Side-chain replacements in a nanobody against a bacterial methyltransferase

Our target is a bacterial methylated-DNA--[protein]-cysteine S-methyltransferase.

Target sequence: MDSNKPFNQQCYDLLRQIPKGKVVTYADIAHRLGGKAYQAVGNAMANNPDVIIVPCHRVVNSNGAIGKYALGTEKKITLLQEEGVELDTDKGKVLNLDKQRHTFL

Starting nanobody, numbered sequentially along the chain: QWQLVESGGGLVQAGGSLRLSCTASGFTLSDFYLGWYRQTAGNEREWVAFISPKGLALYADSVKGRFTISRDNAKNTVYLQMNSLKPEDTAVYYCAAIRLSRQDVSWGQGTPVTVSS

Modelled complex:
């Protein structure tokens, strides 16, 4: 981690590692950055200036809930499904989260 | 050699329309997210629109309802139809292709658009 970068940029650099068909949680990002800054991670996602290139649609809640997205939850669901993430769309959750979860290097 | 080449930019009066095209050579666009960015002097580039491989279109709030992104995979081309143009749409417009497997971004060299009042 390059600790002299702004916090949001550190989040976005991690997000660029998430491949299509995989997700991470907000907690995964916070822990990878060495802390418990869950709110700051959430704010970074909400303020993402480069949707798709920085794939914030691939970040979900620890219980598997899909969560919010800057362009709306419906588009987040469609993007995740298109990328091959298995979802329970009625419950708004990722199926078998651990099977579809990316581990940061 | 991968290349993205934009065309269709120019000078237009406010309220007018332009259609930008971006054609790839050396690679096939069908599995890419495709998008348009724009940049004015002294500012960071600004996201304008994306279209997914299966055709889901996404737009920045500043252009929603006025711009339409589309793709023609047979022609290896992405389009941006820009209607109801305003002077604040004046910028250099860049095509972007994002490889889904690695999040690699290929950029075009840009096509300038000037909207006069």
């Amino acid at each position: 981690m390059d600790s002299n970068k702004p916090f949001n940029q550190q989040c976005y650099d991690l997000l660029r590692q998430i491949p299509k068909g995989k997700v991470v949680t907000y907690a995964d990002i916070a822990h990878r950055l060495g802390g418990k800054a869950y709110q700051a991670v959430g704010n970074a996602m909400a303020n993402n200036p480069d949707v798709i290139i920085v794939p914030c649609h691939r970040v979900v809640n620890s219980n598997g809930a899909i969560g919010k997205y800057a362009l709306g939850t419906e588009k987040k669901i469609t993007l995740l499904q298109e990328e091959g993430v298995e979802l329970d769309t009625d419950k708004g959750k990722v199926l078998n989260l651990d099977k579809q979860r990316h581990t940061f290097l | 050699q991968w290349q993205l080449v934009e065309s269709g930019g120019g000078l237009v009066q406010a309220g007018g329309s332009l259609r930008l095209s971006c054609t790839a050579s050396g690679f096939t666009l069908s599995d890419f997210y495709l998008g348009w960015y724009r940049q004015t002097a002294g500012n960071e580039r600004e996201w304008v629109a994306f279209i997914s491989p299966k055709g889901l279109a996404l737009y920045a709030d500043s252009v929603k309802g006025r711009f339409t992104i589309s793709r023609d995979n047979a022609k290896n081309t992405v389009y941006l139809q820009m209607n109801s143009l305003k002077p604040e749409d004046t910028a250099v417009y860049y095509c972007a292709a994002i490889r889904l497997s690695r999040q690699d971004v290929s950029w075009g060299q840009g096509t300038p658009v000037t909207v006069s009042s």

Every structure and outcome here is a computed view of the interface, with no laboratory measurement behind it.

We begin with Leu56→Val + Leu58→Val in the nanobody's CDR2. Leu56 rests on target Thr78 and Leu79, and Leu58 on target Ile52, Leu71 and Lys75. The prediction: a worse binder. Val56 keeps both partners, but Val58 no longer reaches Ile52. Valine is still hydrophobic, so its shorter reach is the likely problem.

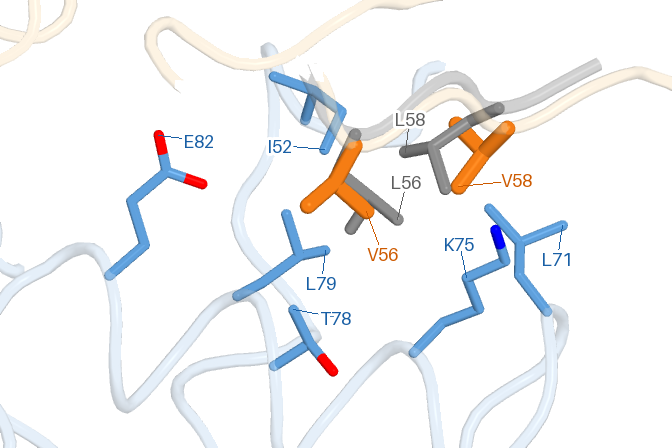
Leu56→Val + Leu58→Val near target Ile52, Leu71, Thr78 and Leu79, with old side chains gray, new ones orange and target residues blue. In every panel, a dashed line is a polar contact in that particular model; the description keeps to bonds found in a majority of the models.

Next is Tyr33→Arg + Phe50→Leu. In CDR1, Tyr33 touches target Ile52 and Leu79 and hydrogen-bonds to Glu83; in CDR2, Phe50 covers target Val51, Ile52 and Ile53. Of the two designs, the better predicted binder is the running best, still our starting sequence. Arg33 forms salt bridges with target Glu82 and Glu83 but approaches positively charged Arg58, while Leu50 retains only Ile52. Repulsion or lost packing could be responsible.

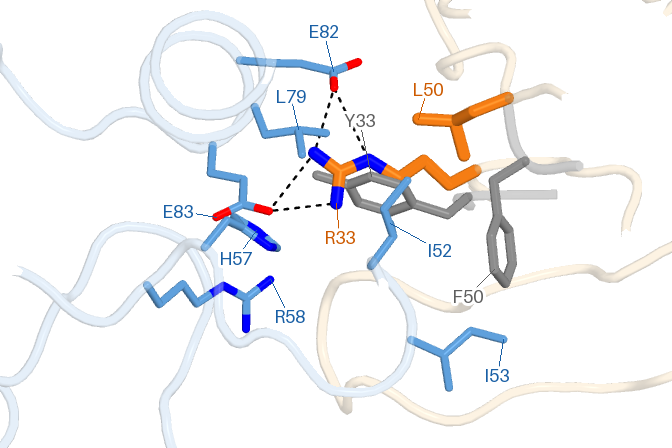
Tyr33→Arg + Phe50→Leu with target Ile52, Arg58, Glu82 and Glu83.

Now take Leu56→Asn alone, where leucine lies against Thr78 and Leu79 on a target helix. Against the running best, this variant loses on predicted affinity. Asparagine gains a hydrogen bond to target Glu82 and gives up Leu79, suggesting that nonpolar contact is worth more here.

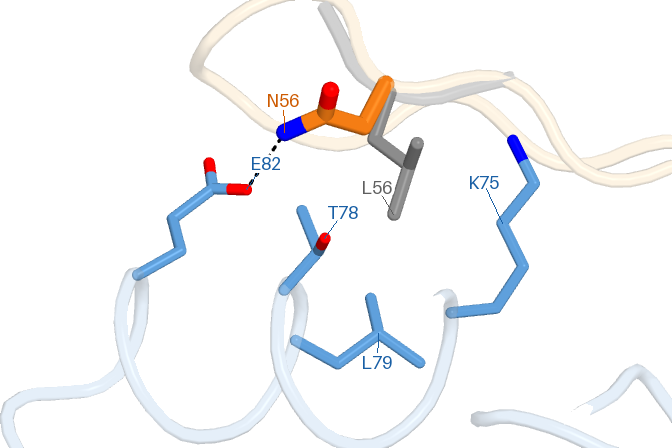
Leu56→Asn beside target Thr78, Leu79 and Glu82.

Tyr33→Asn + Leu58→Thr changes two residues that touch target Ile52, the first also bonding to Glu83. Predicted affinity stands far below that of the running best. The nanobody cannot be placed reliably, so we have no new contacts to read. Two smaller, polar side chains may remove too much hydrophobic surface.

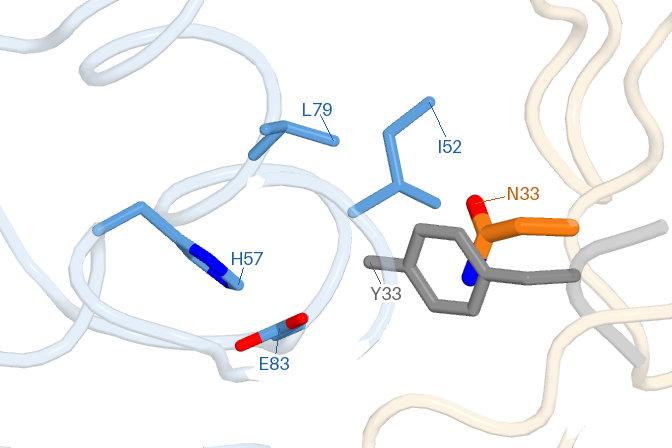
Tyr33→Asn with target Ile52, Leu79 and Glu83.

We move to CDR3 for Leu100→His + Ser101→Asp. Leu100 leans on target Lys20, and Ser101 grazes target Pro19. This variant is predicted to perform better than the running best. His100 only brushes target Lys20 and Arg58, Asp101 has no stable partner, and nanobody Gln103 loses its hydrogen bonds to target Ile52, Ile53 and Arg58. These contacts do not explain the gain. Both replacements carry forward.

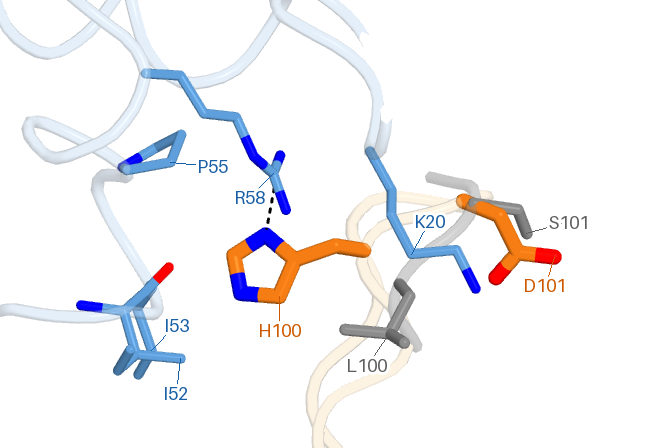
Leu100→His + Ser101→Asp near target Lys20, Pro55 and Arg58.

Consider Lys54→His + Leu56→Gln in CDR2. Lys54 meets target Glu82 through packing and a backbone hydrogen bond, and Leu56 now spans target Lys75, Thr78 and Leu79. The prediction: a much worse binder. His54 lacks the hydrogen bond, and Gln56 holds only Thr78. Together they probably loosen the grip on this helix.

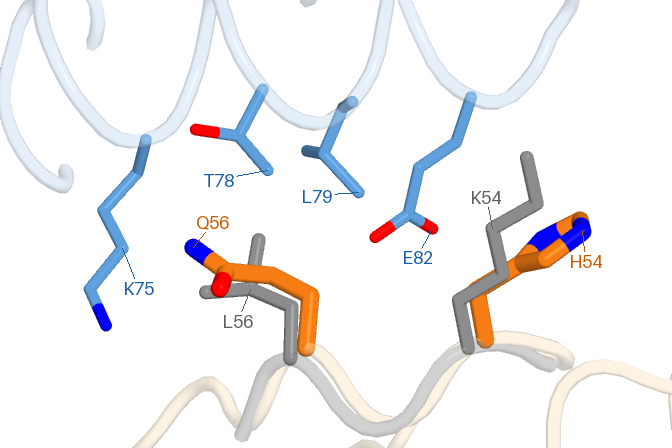
Lys54→His + Leu56→Gln along target Lys75, Thr78, Leu79 and Glu82.

Lys54→Leu + Gln103→Asn changes that same partner of target Glu82, plus a CDR3 glutamine that now touches target Arg16 and bonds to its backbone. Between variant and running best, neither is the better predicted binder, so we keep the running best. Asn103 scarcely reaches Arg16, while Leu54 preserves both Glu82 contacts. A positive charge at 54 appears dispensable.

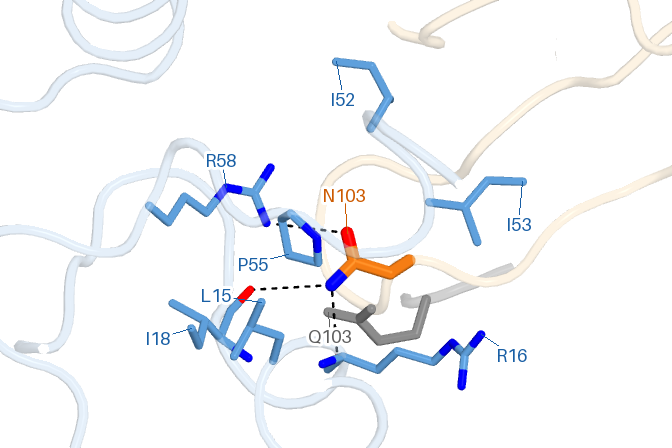
Gln103→Asn near target Arg16, Ile18 and Arg58.

His100→Phe replaces the histidine that skims target Lys20 and Arg58. The variant ties with the running best on predicted affinity. Phenylalanine settles against Lys20, but that packing seems to add little, and histidine stays.

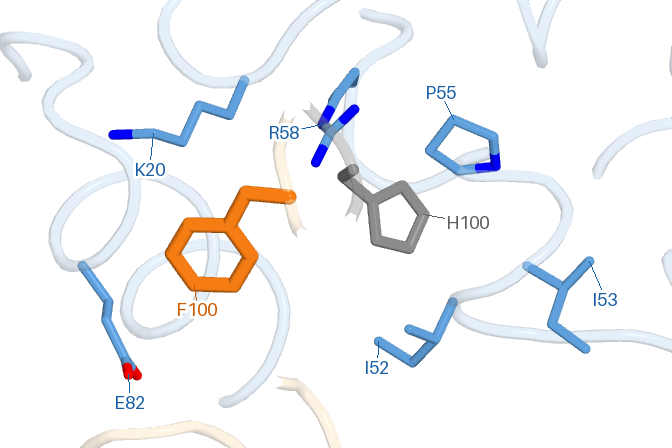
His100→Phe with target Lys20, Pro55 and Arg58.

Ile98→Val trims a CDR3 side chain that rests on target Ile53. Computed affinity stands above that of the running best, and Val98 carries forward. Valine makes only faint contact with Ile53. It might ease crowding, though the contacts alone do not account for the gain.

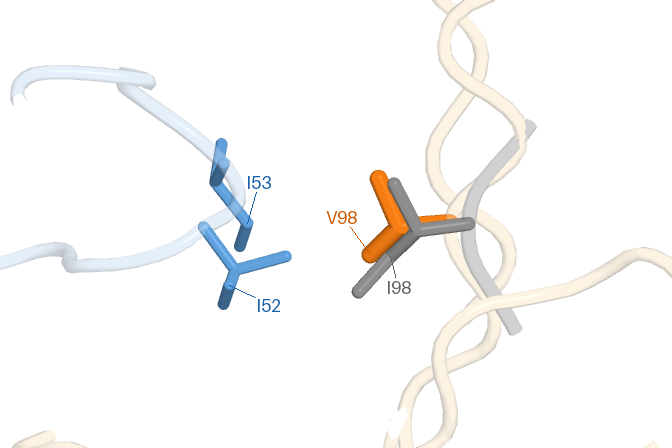
Ile98→Val beside target Ile52 and Ile53.

Back in CDR2, Leu56→Glu + Leu58→Phe replaces the leucines that together cover target Ile52, Leu71, Lys75, Thr78 and Leu79. The variant is predicted to perform far worse than the running best. Glu56 forms a salt bridge with Lys75 but leaves Leu79, and Phe58 trades Ile52 for Leu79. Charge, bulk or both may fit this largely nonpolar patch poorly.

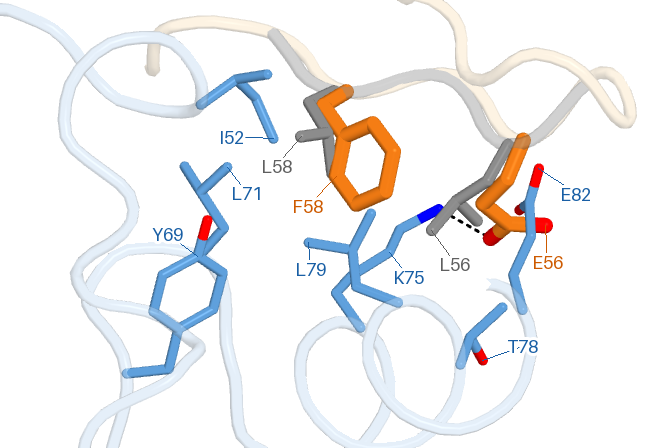
Leu56→Glu + Leu58→Phe among target Ile52, Leu71, Lys75 and Leu79.

With Phe50→Leu + Lys54→Asn, we change the ring over target Val51, Ile52 and Ile53 and the lysine against target Glu82. The prediction: a far worse binder. Leu50 misses Ile53, Asn54 lacks the backbone hydrogen bond, and nanobody Tyr37 loses its bond to target Asp50. A new backbone bond between nanobody His100 and target Arg58 apparently cannot compensate. We cannot assign the loss to either replacement alone.

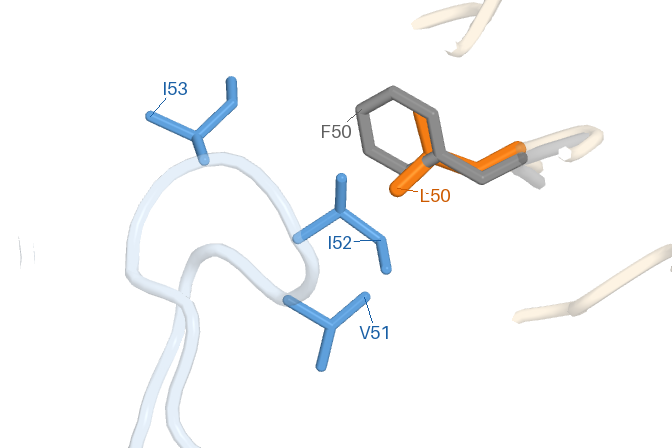
Phe50→Leu over target Val51, Ile52 and Ile53.

Next comes Tyr33→His + Pro53→Arg. Tyr33 contacts target Ile52 and bonds to Glu83, while Pro53, in CDR2, just reaches target Glu82. Of the two designs, the running best is the better predicted binder by far. His33 keeps the bond but loses Ile52, Arg53 lands near target Lys20, and the nanobody shifts. Both the smaller ring and the neighboring positive charges may contribute.

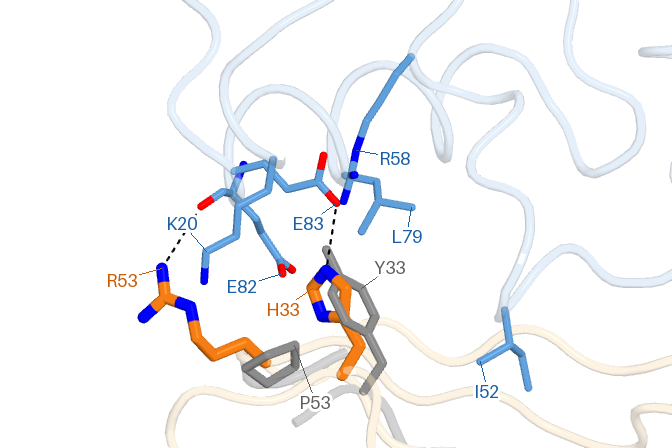
Tyr33→His + Pro53→Arg with target Lys20, Ile52, Glu82 and Glu83.

Leu58→Glu puts a charge where leucine meets target Ile52, Leu71 and Lys75. Against the running best, it loses heavily on predicted affinity. Glutamate forms a salt bridge with Lys75, yet its Ile52 contact disappears, as does the backbone bond between nanobody Ala57 and Lys75. The ion pair probably cannot repay the cost of stripping water from a carboxylate among hydrophobic neighbors.

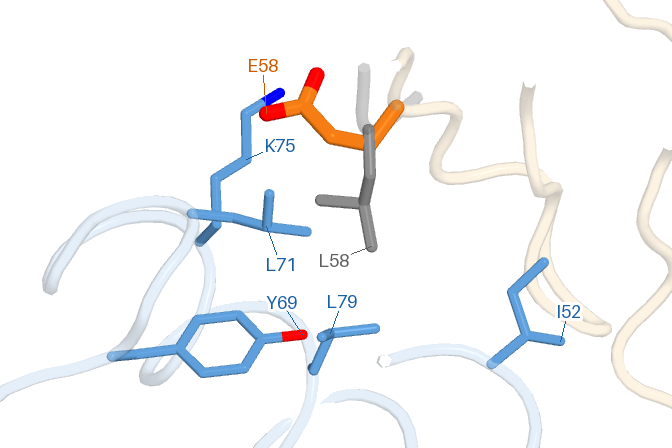
Leu58→Glu among target Ile52, Leu71 and Lys75.

Leu58→Val, alone this time, shortens the side chain facing those same three target residues. Modelled affinity stands below that of the running best. Valine keeps Leu71 and Lys75 but falls short of Ile52, as before. Leucine seems to fill this space better.

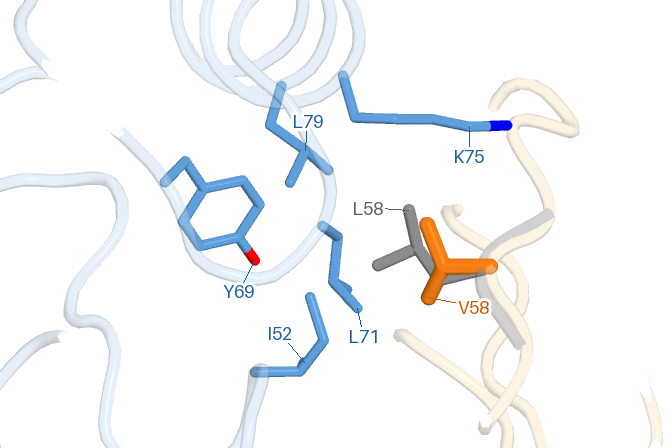
Leu58→Val among target Ile52, Leu71 and Lys75.

Lys54→His + Leu56→Trp changes the lysine on target Glu82 and the leucine on target Lys75, Thr78 and Leu79. The variant is expected to perform much worse than the running best. No dependable bound arrangement emerges. Tryptophan may be too bulky, but His54 also appeared in an earlier large loss, so the cause remains open.

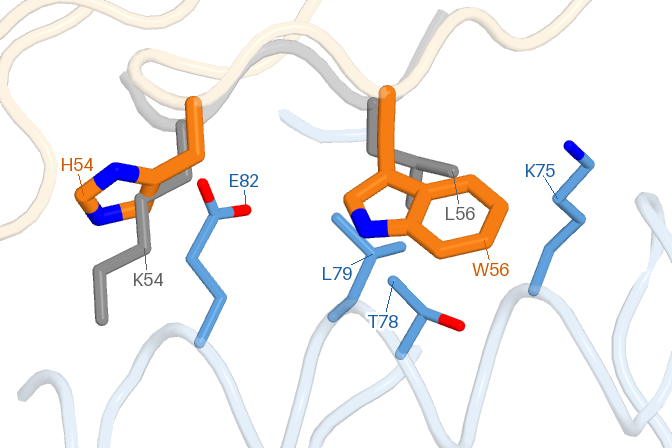
Lys54→His + Leu56→Trp with target Lys75, Thr78, Leu79 and Glu82.

Phe50→Gly removes the side chain covering target Val51, Ile52 and Ile53. The prediction: a better binder, and we keep it. Glycine hardly touches Ile52, but nanobody framework residues Tyr37 and Trp47 gain packing against target Asp50. Trp47 also exchanges target Leu71 for Ile52, which nanobody Leu58 releases. Removing the ring may let the framework settle against this target loop, in a way that leucine at 50 might still obstruct.

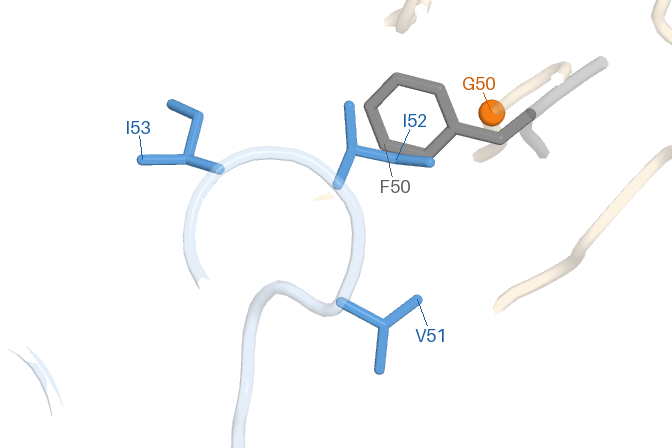
Phe50→Gly beside target Val51, Ile52 and Ile53.

That leaves Phe50→Gly + Ile98→Val + Leu100→His + Ser101→Asp as our best design, with a confidently modelled interface and far better predicted binding than the start.

Final nanobody: QWQLVESGGGLVQAGGSLRLSCTASGFTLSDFYLGWYRQTAGNEREWVAGISPKGLALYADSVKGRFTISRDNAKNTVYLQMNSLKPEDTAVYYCAAVRHDRQDVSWGQGTPVTVSS

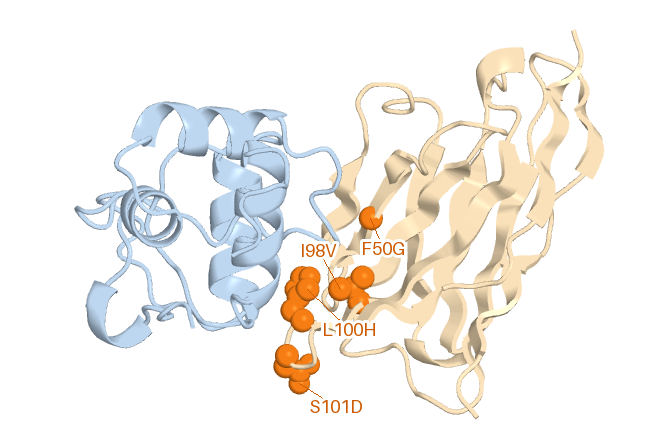
The final complex, with the target pale blue, the nanobody pale orange and side chains that differ from the start as orange spheres.

So what does this target want? Along its helix from Lys75 to Glu83, the predictions favor leucines at nanobody positions 56 and 58. They also favor keeping Tyr33, which combines packing with a hydrogen bond, although it was only replaced in pairs. Nanobody Ser52, Lys54 and Ala57 supply further hydrogen bonds, and position 54 appears to accept leucine, which preserves the backbone bond.

Against the target loop from Asp50 to Ile53, the modelled interface relies on nanobody aromatics Tyr37, Trp47 and Trp107, along with Val105, and favors glycine at 50 and valine at 98. His100 and Asp101 are favored as a pair, with the histidine ultimately bonding to target Ile52 and Arg58. The predictions argue against shortening Leu58 and against trading the hydrophobic contacts at 56 or 58 for polar ones, even when a new hydrogen bond or salt bridge is on offer.